User: The target is a YdhG-like domain-containing protein from an Actinomycetes bacterium.

Target sequence: MARQPLEDFLATKDQSIHALIVTLDKAILKGAPDVDTAIKWKQYMYSFDSKWMSPICCIDTTKKGIALRFMSADLMADPLEVFRFGASGMGTWDIPFDSKIKAADITRYVKDAVAVHKTKS

Starting nanobody, numbered sequentially: EVQLVESGGGLVQAGGSLGLSCSASGLTFSISTMGWYRQAPGKQREFVARISSKGKTNYADTVKGRFTISRDNAKNTVYLQMNSLKPEDTAVYYCSSAELGRPVYWGQGTLVTVSS

Backbone model:
Amino acid sequence: MARQPLEDFLATKDQSIHALIVTLDKAILKGAPDVDTAIKWKQYMYSFDSKWMSPICCIDTTKKGIALRFMSADLMADPLEVFRFGASGMGTWDIPFDSKIKAADITRYVKDAVAVHKTKS
Amino acid sequence: EVQLVESGGGLVQAGGSLGLSCSASGLTFSISTMGWYRQAPGKQREFVARISSKGKTNYADTVKGRFTISRDNAKNTVYLQMNSLKPEDTAVYYCSSAELGRPVYWGQGTLVTVSS
């Protein structure tokens, strides 16, 4: 596994949001323990086999919060109805900086993203 | 076992309307998220619309305001109403289903041709 440390990403972000990003990283890796990680296009990417153009998900930051992006969201069930969709089926889970998130929900979504990703090959 | 069967495709003039249906069997429709995709010749399959089990809808920007997805859980059917059709909407339209913990299922597709 090729892992760029989360600390490299955190160094580019205000310290006030580090705890939220660390919580998200832990929940994502719990749902996808075998992924590679890297910073690409200013986002912290989670992907199999270093395929950075087709990640499972990525952490992006915006003025309002974290944008947790899922490349195959259009194929995911989204039982919590959290996705905002863009072109090409990418879905964004917007997480305001002051949010209290449930790590288990993040992990559940990442597990679904992994399952959907495996059906694409 | 799971079957998704699209119908309603055909030839229509630009500016016209067409309604598509997708009948589902072999799945638990009431907890499934249903979707429509399309593939034009020589292009990748693209997202068109989806509707969650609770009724939340999402649309591709290229169809927003012209297309409406709906579902009838009693009939296990999802619909796509397409208005103000353009030649760029010409494609094979595919129905899809997603349920947490299950594979995504696809229909065989229905051809929509929009002539100028």
């Amino acid at each position: 596994m090729a892992r760029q440390p989360l600390e490299d990403f955190l160094a580019t972000k205000d310290q006030s949001i580090h705890a939220l990003i660390v919580t998200l990283d832990k929940a994502i890796l719990k749902g996808a323990p075998d992924v590679d990680t890297a910073i690409k296009w200013k986002q912290y990417m989670y992907s199999f086999d270093s395929k950075w153009m087709s990640p499972i998900c990525c952490i992006d930051t915006t003025k309002k919060g974290i944008a947790l992006r899922f490349m195959s969201a259009d194929l995911m069930a989204d039982p919590l109805e959290v996705f905002r969709f863009g072109a090409s089926g990418m879905g964004t889970w917007d997480i305001p900086f002051d949010s209290k998130i449930k790590a288990a929900d993040i992990t559940r979504y990442v597990k679904d993203a992994v399952a959907v990703h495996k059906t694409k090959s | 076992e799971v079957q998704l069967v699209e119908s309603g495709g055909g030839l229509v003039q630009a500016g016209g309307s067409l309604g598509l249906s997708c009948s589902a069997s072999g799945l638990t429709f009431s907890i499934s998220t249903m979707g429509w995709y399309r593939q034009a010749p020589g292009k990748q399959r693209e997202f068109v619309a989806r509707i969650s089990s609770k009724g939340k809808t999402n649309y591709a920007d290229t169809v927003k305001g012209r297309f409406t997805i709906s579902r009838d859980n009693a009939k296990n059917t999802v619909y796509l109403q397409m208005n103000s059709l353009k030649p760029e909407d010409t494609a094979v339209y595919y129905c899809s289903s997603a349920e947490l913990g299950r594979p995504v299922y696809w229909g065989q597709g229905t051809l929509v041709t929009v002539s100028s």

Model: All structures and binding outcomes here are predictions from modelled interfaces, not measurements.

User: Would N58->G with E99->D likely compromise the binder's hold on the target?

Model: Yes, the predicted hold weakens, so the starting design remains the reference. Binder N58 in CDR2 rests against target F85, while E99 in CDR3 only grazes target A77. The variant cannot be placed reliably. Glycine may leave F85 uncovered, though either substitution could be responsible.

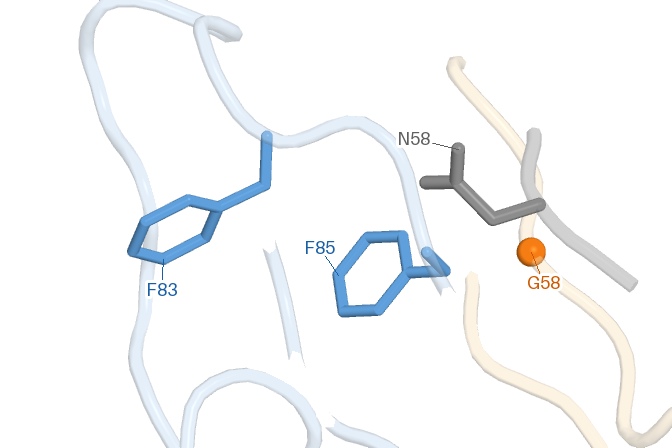
Binder N58->G near target F83 and F85, with old side chains gray, new ones orange and target residues blue. Here and below, any dashes link polar atoms that lie close in one sampled model; the description keeps to bonds found in a majority of the models.

User: Classify S52->T with G101->L as affinity-enhancing, affinity-reducing or neutral.

Model: Predicted to be affinity-enhancing, and this becomes the reference. In CDR2, threonine keeps serine's hydrogen bond to target E81. In CDR3, G101 has no stable contact, whereas leucine lies against target K111 and D112 and bonds to D112 through its backbone. Binder R50 also gains a salt bridge to target D78 while losing a bond to the D74 backbone. Leucine's added surface plausibly helps, but the substitutions are not separated.

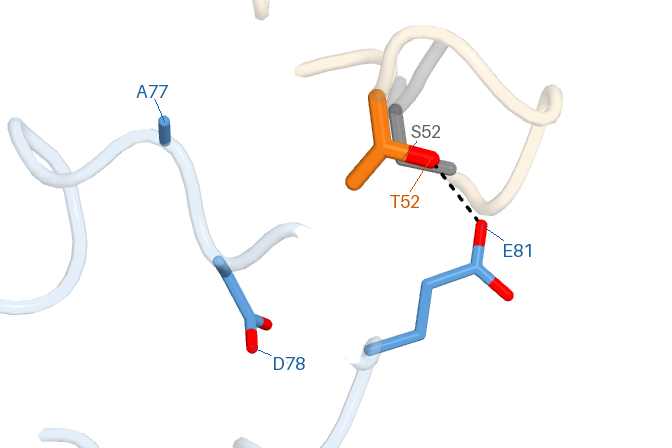
Binder S52->T near target A77, D78 and E81.

User: If we introduce T33->V and E99->W, should we expect improvement?

Model: No, expect a large decline, with no dependable pose. Binder T33 in CDR1 touches target A77 and hydrogen-bonds to its backbone. Valine has a similar shape but no hydroxyl, and tryptophan may crowd a position that only skims target A77 and D112.

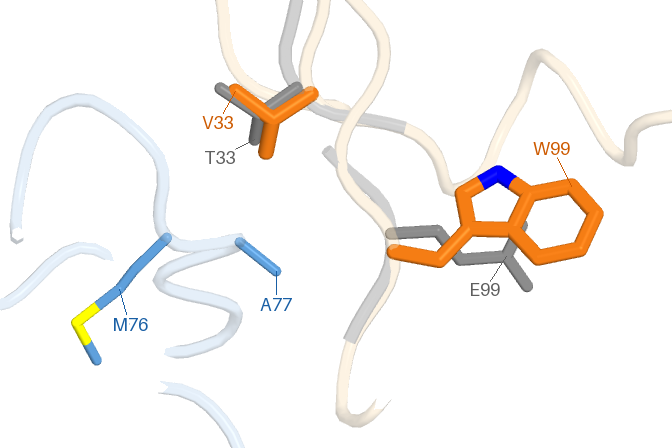
Binder T33->V and E99->W near target M76 and A77.

User: Is the variant with K54->W, K56->S, L101->N and P103->L predicted to improve on the reference?

Model: No, it is a large step backward. In the reference's CDR2, K54 bonds to the target's P79 backbone and K56 to its E81 and F83 backbone. In CDR3, L101 covers target K111 and D112, and P103 brushes T119. No convincing complex forms, perhaps because serine lacks lysine's reach and asparagine lacks leucine's nonpolar surface.

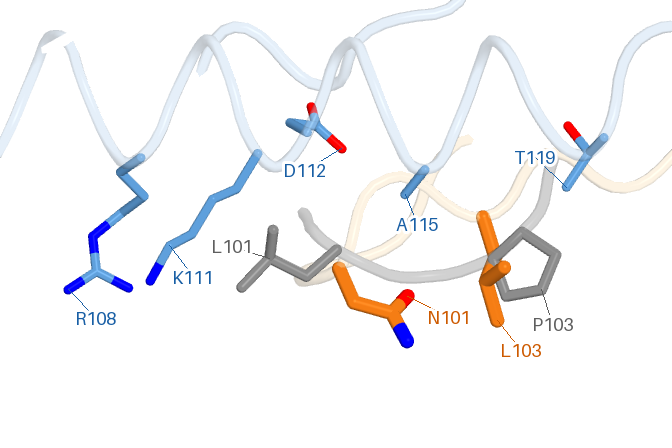
Binder L101->N and P103->L, overlaid on the earlier pose, near target K111, D112 and T119.

User: State how R50->L with A98->V alters the interaction.

Model: The predicted interaction is greatly diminished, and the binder's placement becomes uncertain. Its R50, in CDR2, pairs with target D78 and leans on F85; leucine cannot supply that charge. Valine also adds bulk in CDR3, where A98 lightly meets target L75, M76 and A77.

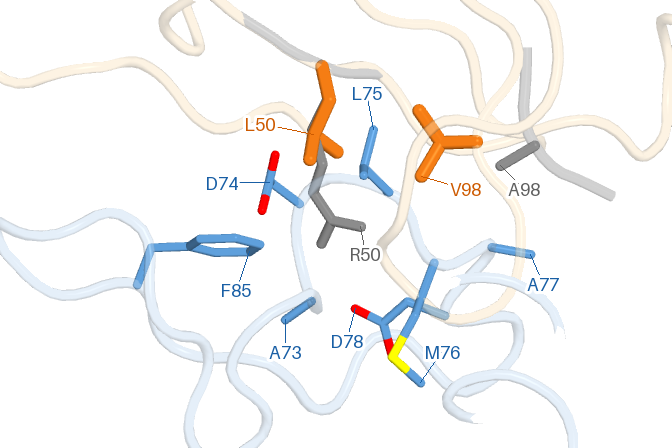
Binder R50->L and A98->V, overlaid on the earlier pose, near target A77, D78 and F85.

User: Would T33->N with V104->P likely compromise the hold?

Model: Yes, severely, and the prediction settles on no clear pose. Asparagine can hydrogen-bond, but may not reach the target's A77 backbone as threonine does. Binder V104 in CDR3 makes hydrophobic contact with target L75 and V116, which proline could disturb by reshaping the loop.

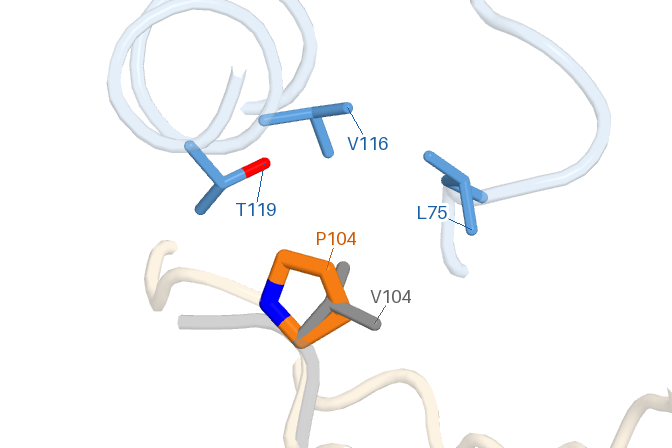
Binder V104->P near target L75, V116 and T119.

User: How would you classify T33->M, T52->K, A98->I and L100->A together?

Model: As strongly affinity-reducing in the prediction, with no trustworthy complex. The binder loses the hydroxyls that bond to target A77 and E81, and position 98 grows bulkier. Alanine also shortens L100 in CDR3, which touches target P79, R108 and D112. Any of these could contribute.

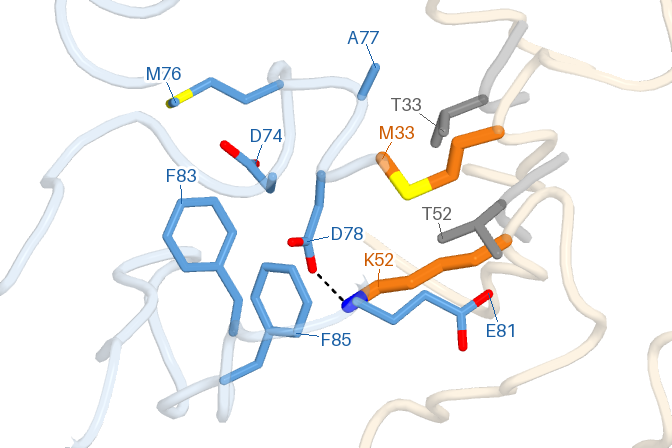
Binder T52->K and T33->M near target A77, D78 and E81.

User: Should we expect improvement from R50->N, T52->L, N58->Y and V104->L?

Model: No, expect a steep decline. The substitutions remove the charge facing target D78 and the hydroxyl facing E81, while enlarging the side chains against F85 and L75. The pose is unresolved, so the lost polar pairings are only a likely explanation.

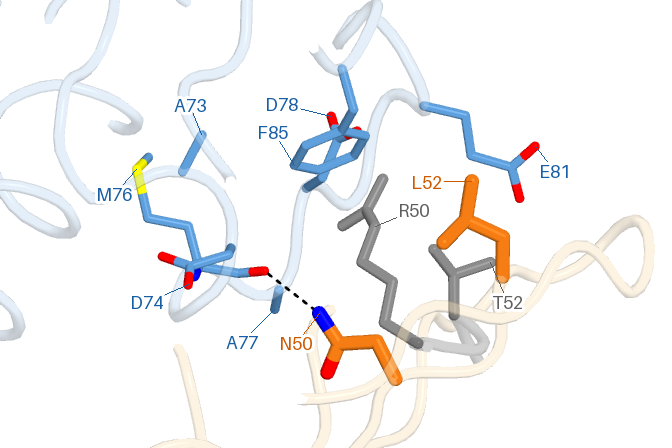
Binder R50->N and T52->L near target D78, E81 and F85.

User: Is L100->I with V104->I predicted to beat the reference?

Model: No, it is roughly equal, so the reference stays. Binder I100 meets target P79, R108 and D112 just as leucine does, and I104 keeps L75 while losing V116. These CDR3 positions seem to tolerate similar aliphatic side chains.

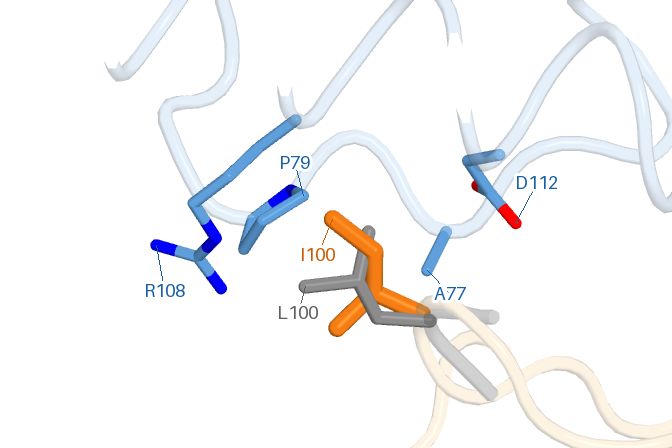
Binder L100->I near target P79, R108 and D112.

User: How does T52->R with N58->M alter the interaction?

Model: It is sharply diminished in the model, with no reliable arrangement. Arginine might seem suited to the acidic target E81, but could be too long for the space where threonine bonds to it. Methionine simultaneously replaces asparagine against target F85, so the cause is ambiguous.

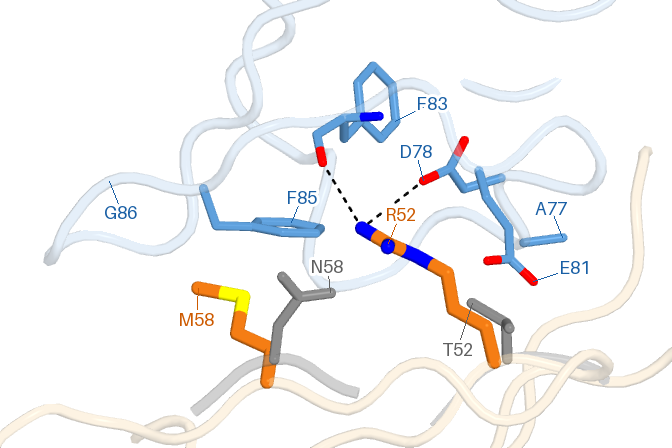
Binder T52->R and N58->M near target E81 and F85.

User: Would T33->A with R50->F likely loosen the hold?

Model: Yes, the predicted loss is large, and the binder finds no definite position. Alanine cannot make threonine's bond to the target's A77 backbone. Phenylalanine could in principle stack with target F85, but cannot replace the salt bridge to D78.

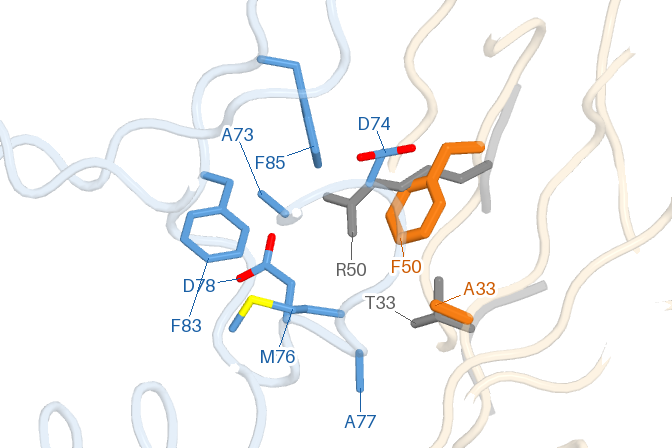
Binder R50->F and T33->A near target A77, D78 and F85.

User: Classify the variant with I31->D and L100->M.

Model: Affinity-enhancing, by prediction, and both substitutions carry into the new reference. Methionine keeps leucine's contacts with target P79, R108 and D112 and also reaches A77, suggesting that a flexible chain fits this surface well. Binder position 31 in CDR1 has no lasting contact before or after, so the contacts cannot explain any part it plays.

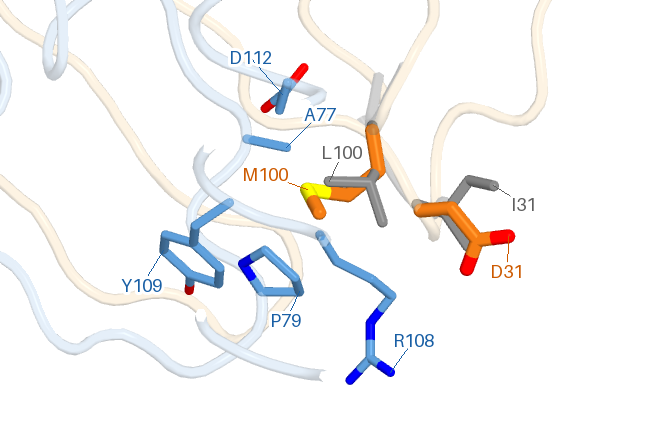
Binder L100->M and I31->D near target A77, P79, R108 and D112.

User: If we introduce R50->A and G55->S, should the binder improve?

Model: No, expect a major decline. Binder R50 pairs with target D78, bonds to the M76 backbone and touches F85; alanine keeps none of this. Position 55 in CDR2 only brushes target E81 either way, although binder K56 loses its own backbone's bond to E81. Losing arginine is probably the main cost.

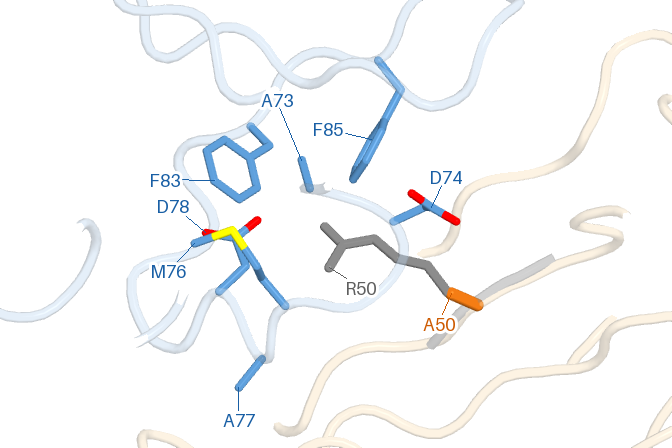
Binder R50->A near target M76, D78 and F85.

User: Is T52->A with M100->L predicted to be an improvement?

Model: No, it falls far behind. Alanine still touches target E81 but cannot hydrogen-bond to it, and leucine keeps target P79 and D112 while losing A77 and R108. Binder K54 trades its bond to target P79 for one to E81. New contacts from binder R50 to target D74 and binder D61 to target A87 evidently do not compensate. Since earlier references carry L100, the missing hydroxyl may matter considerably.

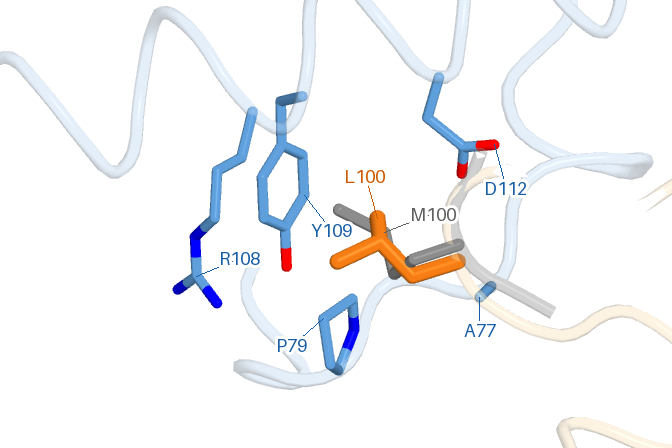
Binder M100->L near target A77, P79, R108 and D112.

User: State how T52->K with K56->V changes the interaction.

Model: It is predicted to be much diminished, with no credible pose. Lysine replaces the compact hydroxyl-bearing residue at target E81, and valine cannot reproduce K56's side-chain bonds to the target's E81 and F83 backbone. Moving the positive charge apparently does not preserve the fit.

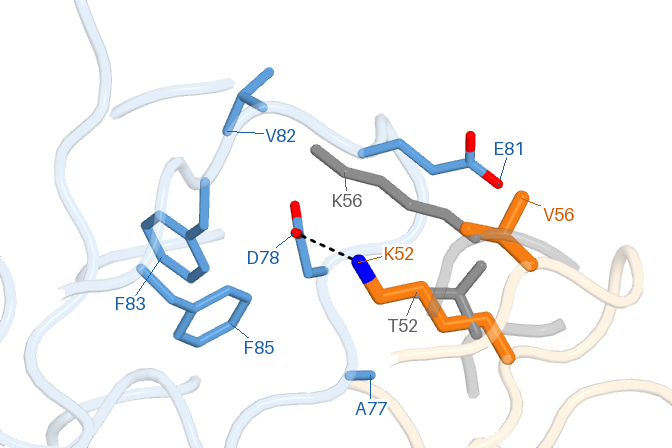
Binder T52->K and K56->V near target E81 and F83.

User: Would S53->A, K54->G, T57->P and E99->G likely compromise the hold?

Model: Unlikely; the predicted hold tightens, making this the reference. Binder positions 53 and 57 in CDR2 stay without stable contacts, and 99 still only skims target A77 and D112. Glycine gives up K54's bond to target P79 and most of its contact with E81. Binder R50 gains a bond to the target's A73 backbone, while K56's backbone loses its bond to E81. These contacts do not clearly explain the gain; altered loop shape might.

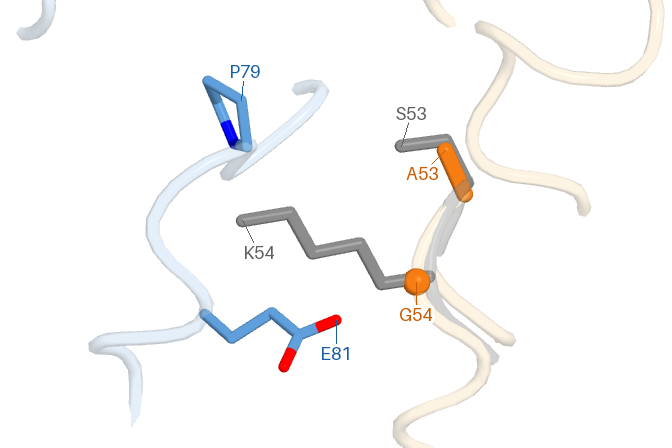
Binder K54->G and S53->A near target P79 and E81.

User: Classify T33->Y, G54->S, N58->W and M100->Y together.

Model: Strongly affinity-reducing, according to a prediction that cannot place the binder with confidence. Large rings replace T33 at target A77, N58 at target F85 and M100 at target P79 and R108, while serine enters near E81. Crowding is plausible, but no single substitution is isolated.

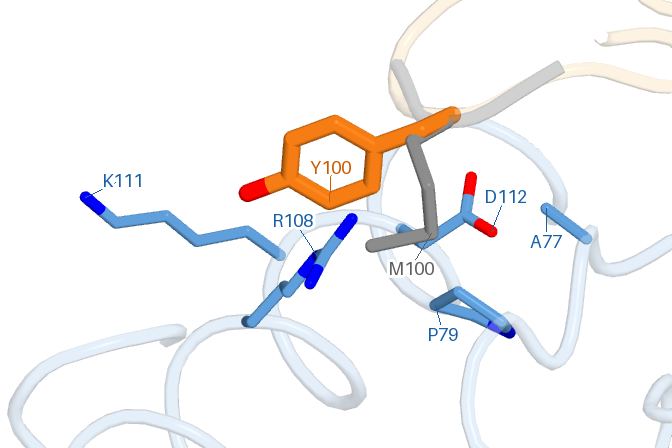
Binder M100->Y near target A77, P79, R108 and D112.

User: Should we expect improvement from T52->V, G54->P, G55->K and K56->R?

Model: No, expect a large decline. Valine touches target E81 without threonine's hydrogen bond, and binder positions 54 and 55 lose their slight contact with it. Arginine gains a salt bridge to E81 but drops lysine's bonds to the E81 and F83 backbone. Binder Y37 loses a bond to target D74, and R50 and L101 lose packing against target D78 and D112. Despite new contacts from R50 to target A77 and P103 to target T119, the overall fit seems to suffer.

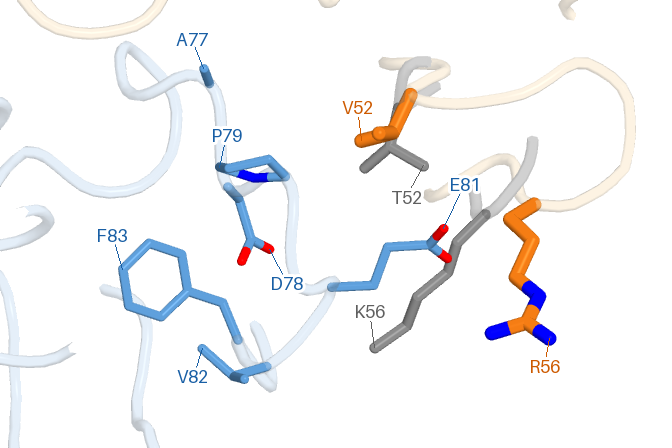
Binder T52->V and K56->R near target E81 and F83.

User: Which design is best overall, and what does this target want?

Model: The best carries I31->D, S52->T, S53->A, K54->G, T57->P, E99->G, L100->M and G101->L. It is predicted to bind far better than the start, with a confidently modelled interface.

Its sequence: EVQLVESGGGLVQAGGSLGLSCSASGLTFSDSTMGWYRQAPGKQREFVARITAGGKPNYADTVKGRFTISRDNAKNTVYLQMNSLKPEDTAVYYCSSAGMLRPVYWGQGTLVTVSS

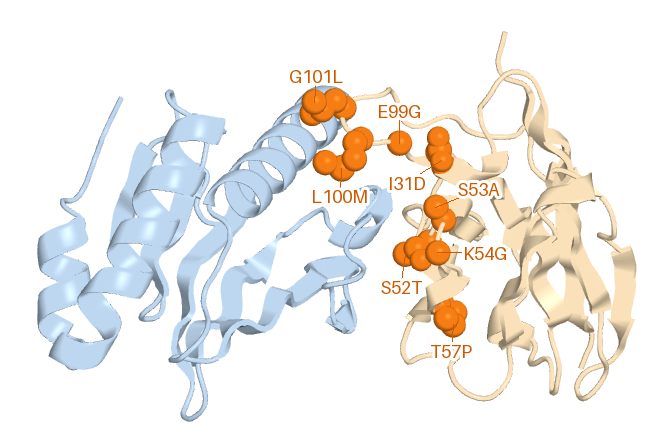
The final complex, with the target pale blue, the binder pale orange and side chains that differ from the start as orange spheres.

The predictions favor precise polar contacts along the target's loop from M76 to F83. Binder R50 pairs with D78 and bonds to the A73 and M76 backbone. Small hydroxyl-bearing residues suit binder positions 33 and 52, facing target A77 and E81, and K56 reaches the E81 and F83 backbone. Binder N58 rests on target F85.

On the target's helices, they favor aliphatic side chains: binder M100 against R108 and D112, L101 against K111 and D112, and valine or isoleucine at 104 against L75. Framework residues Y37, F47 and W106 cover target D74 and L75, though their replacement is untested.

The predictions disfavor replacing binder R50 or K56, removing the hydroxyl at 33 or 52, and adding bulk at 33, 52, 58 or 98. Because substitutions always come in combination, these preferences for individual positions remain inferences.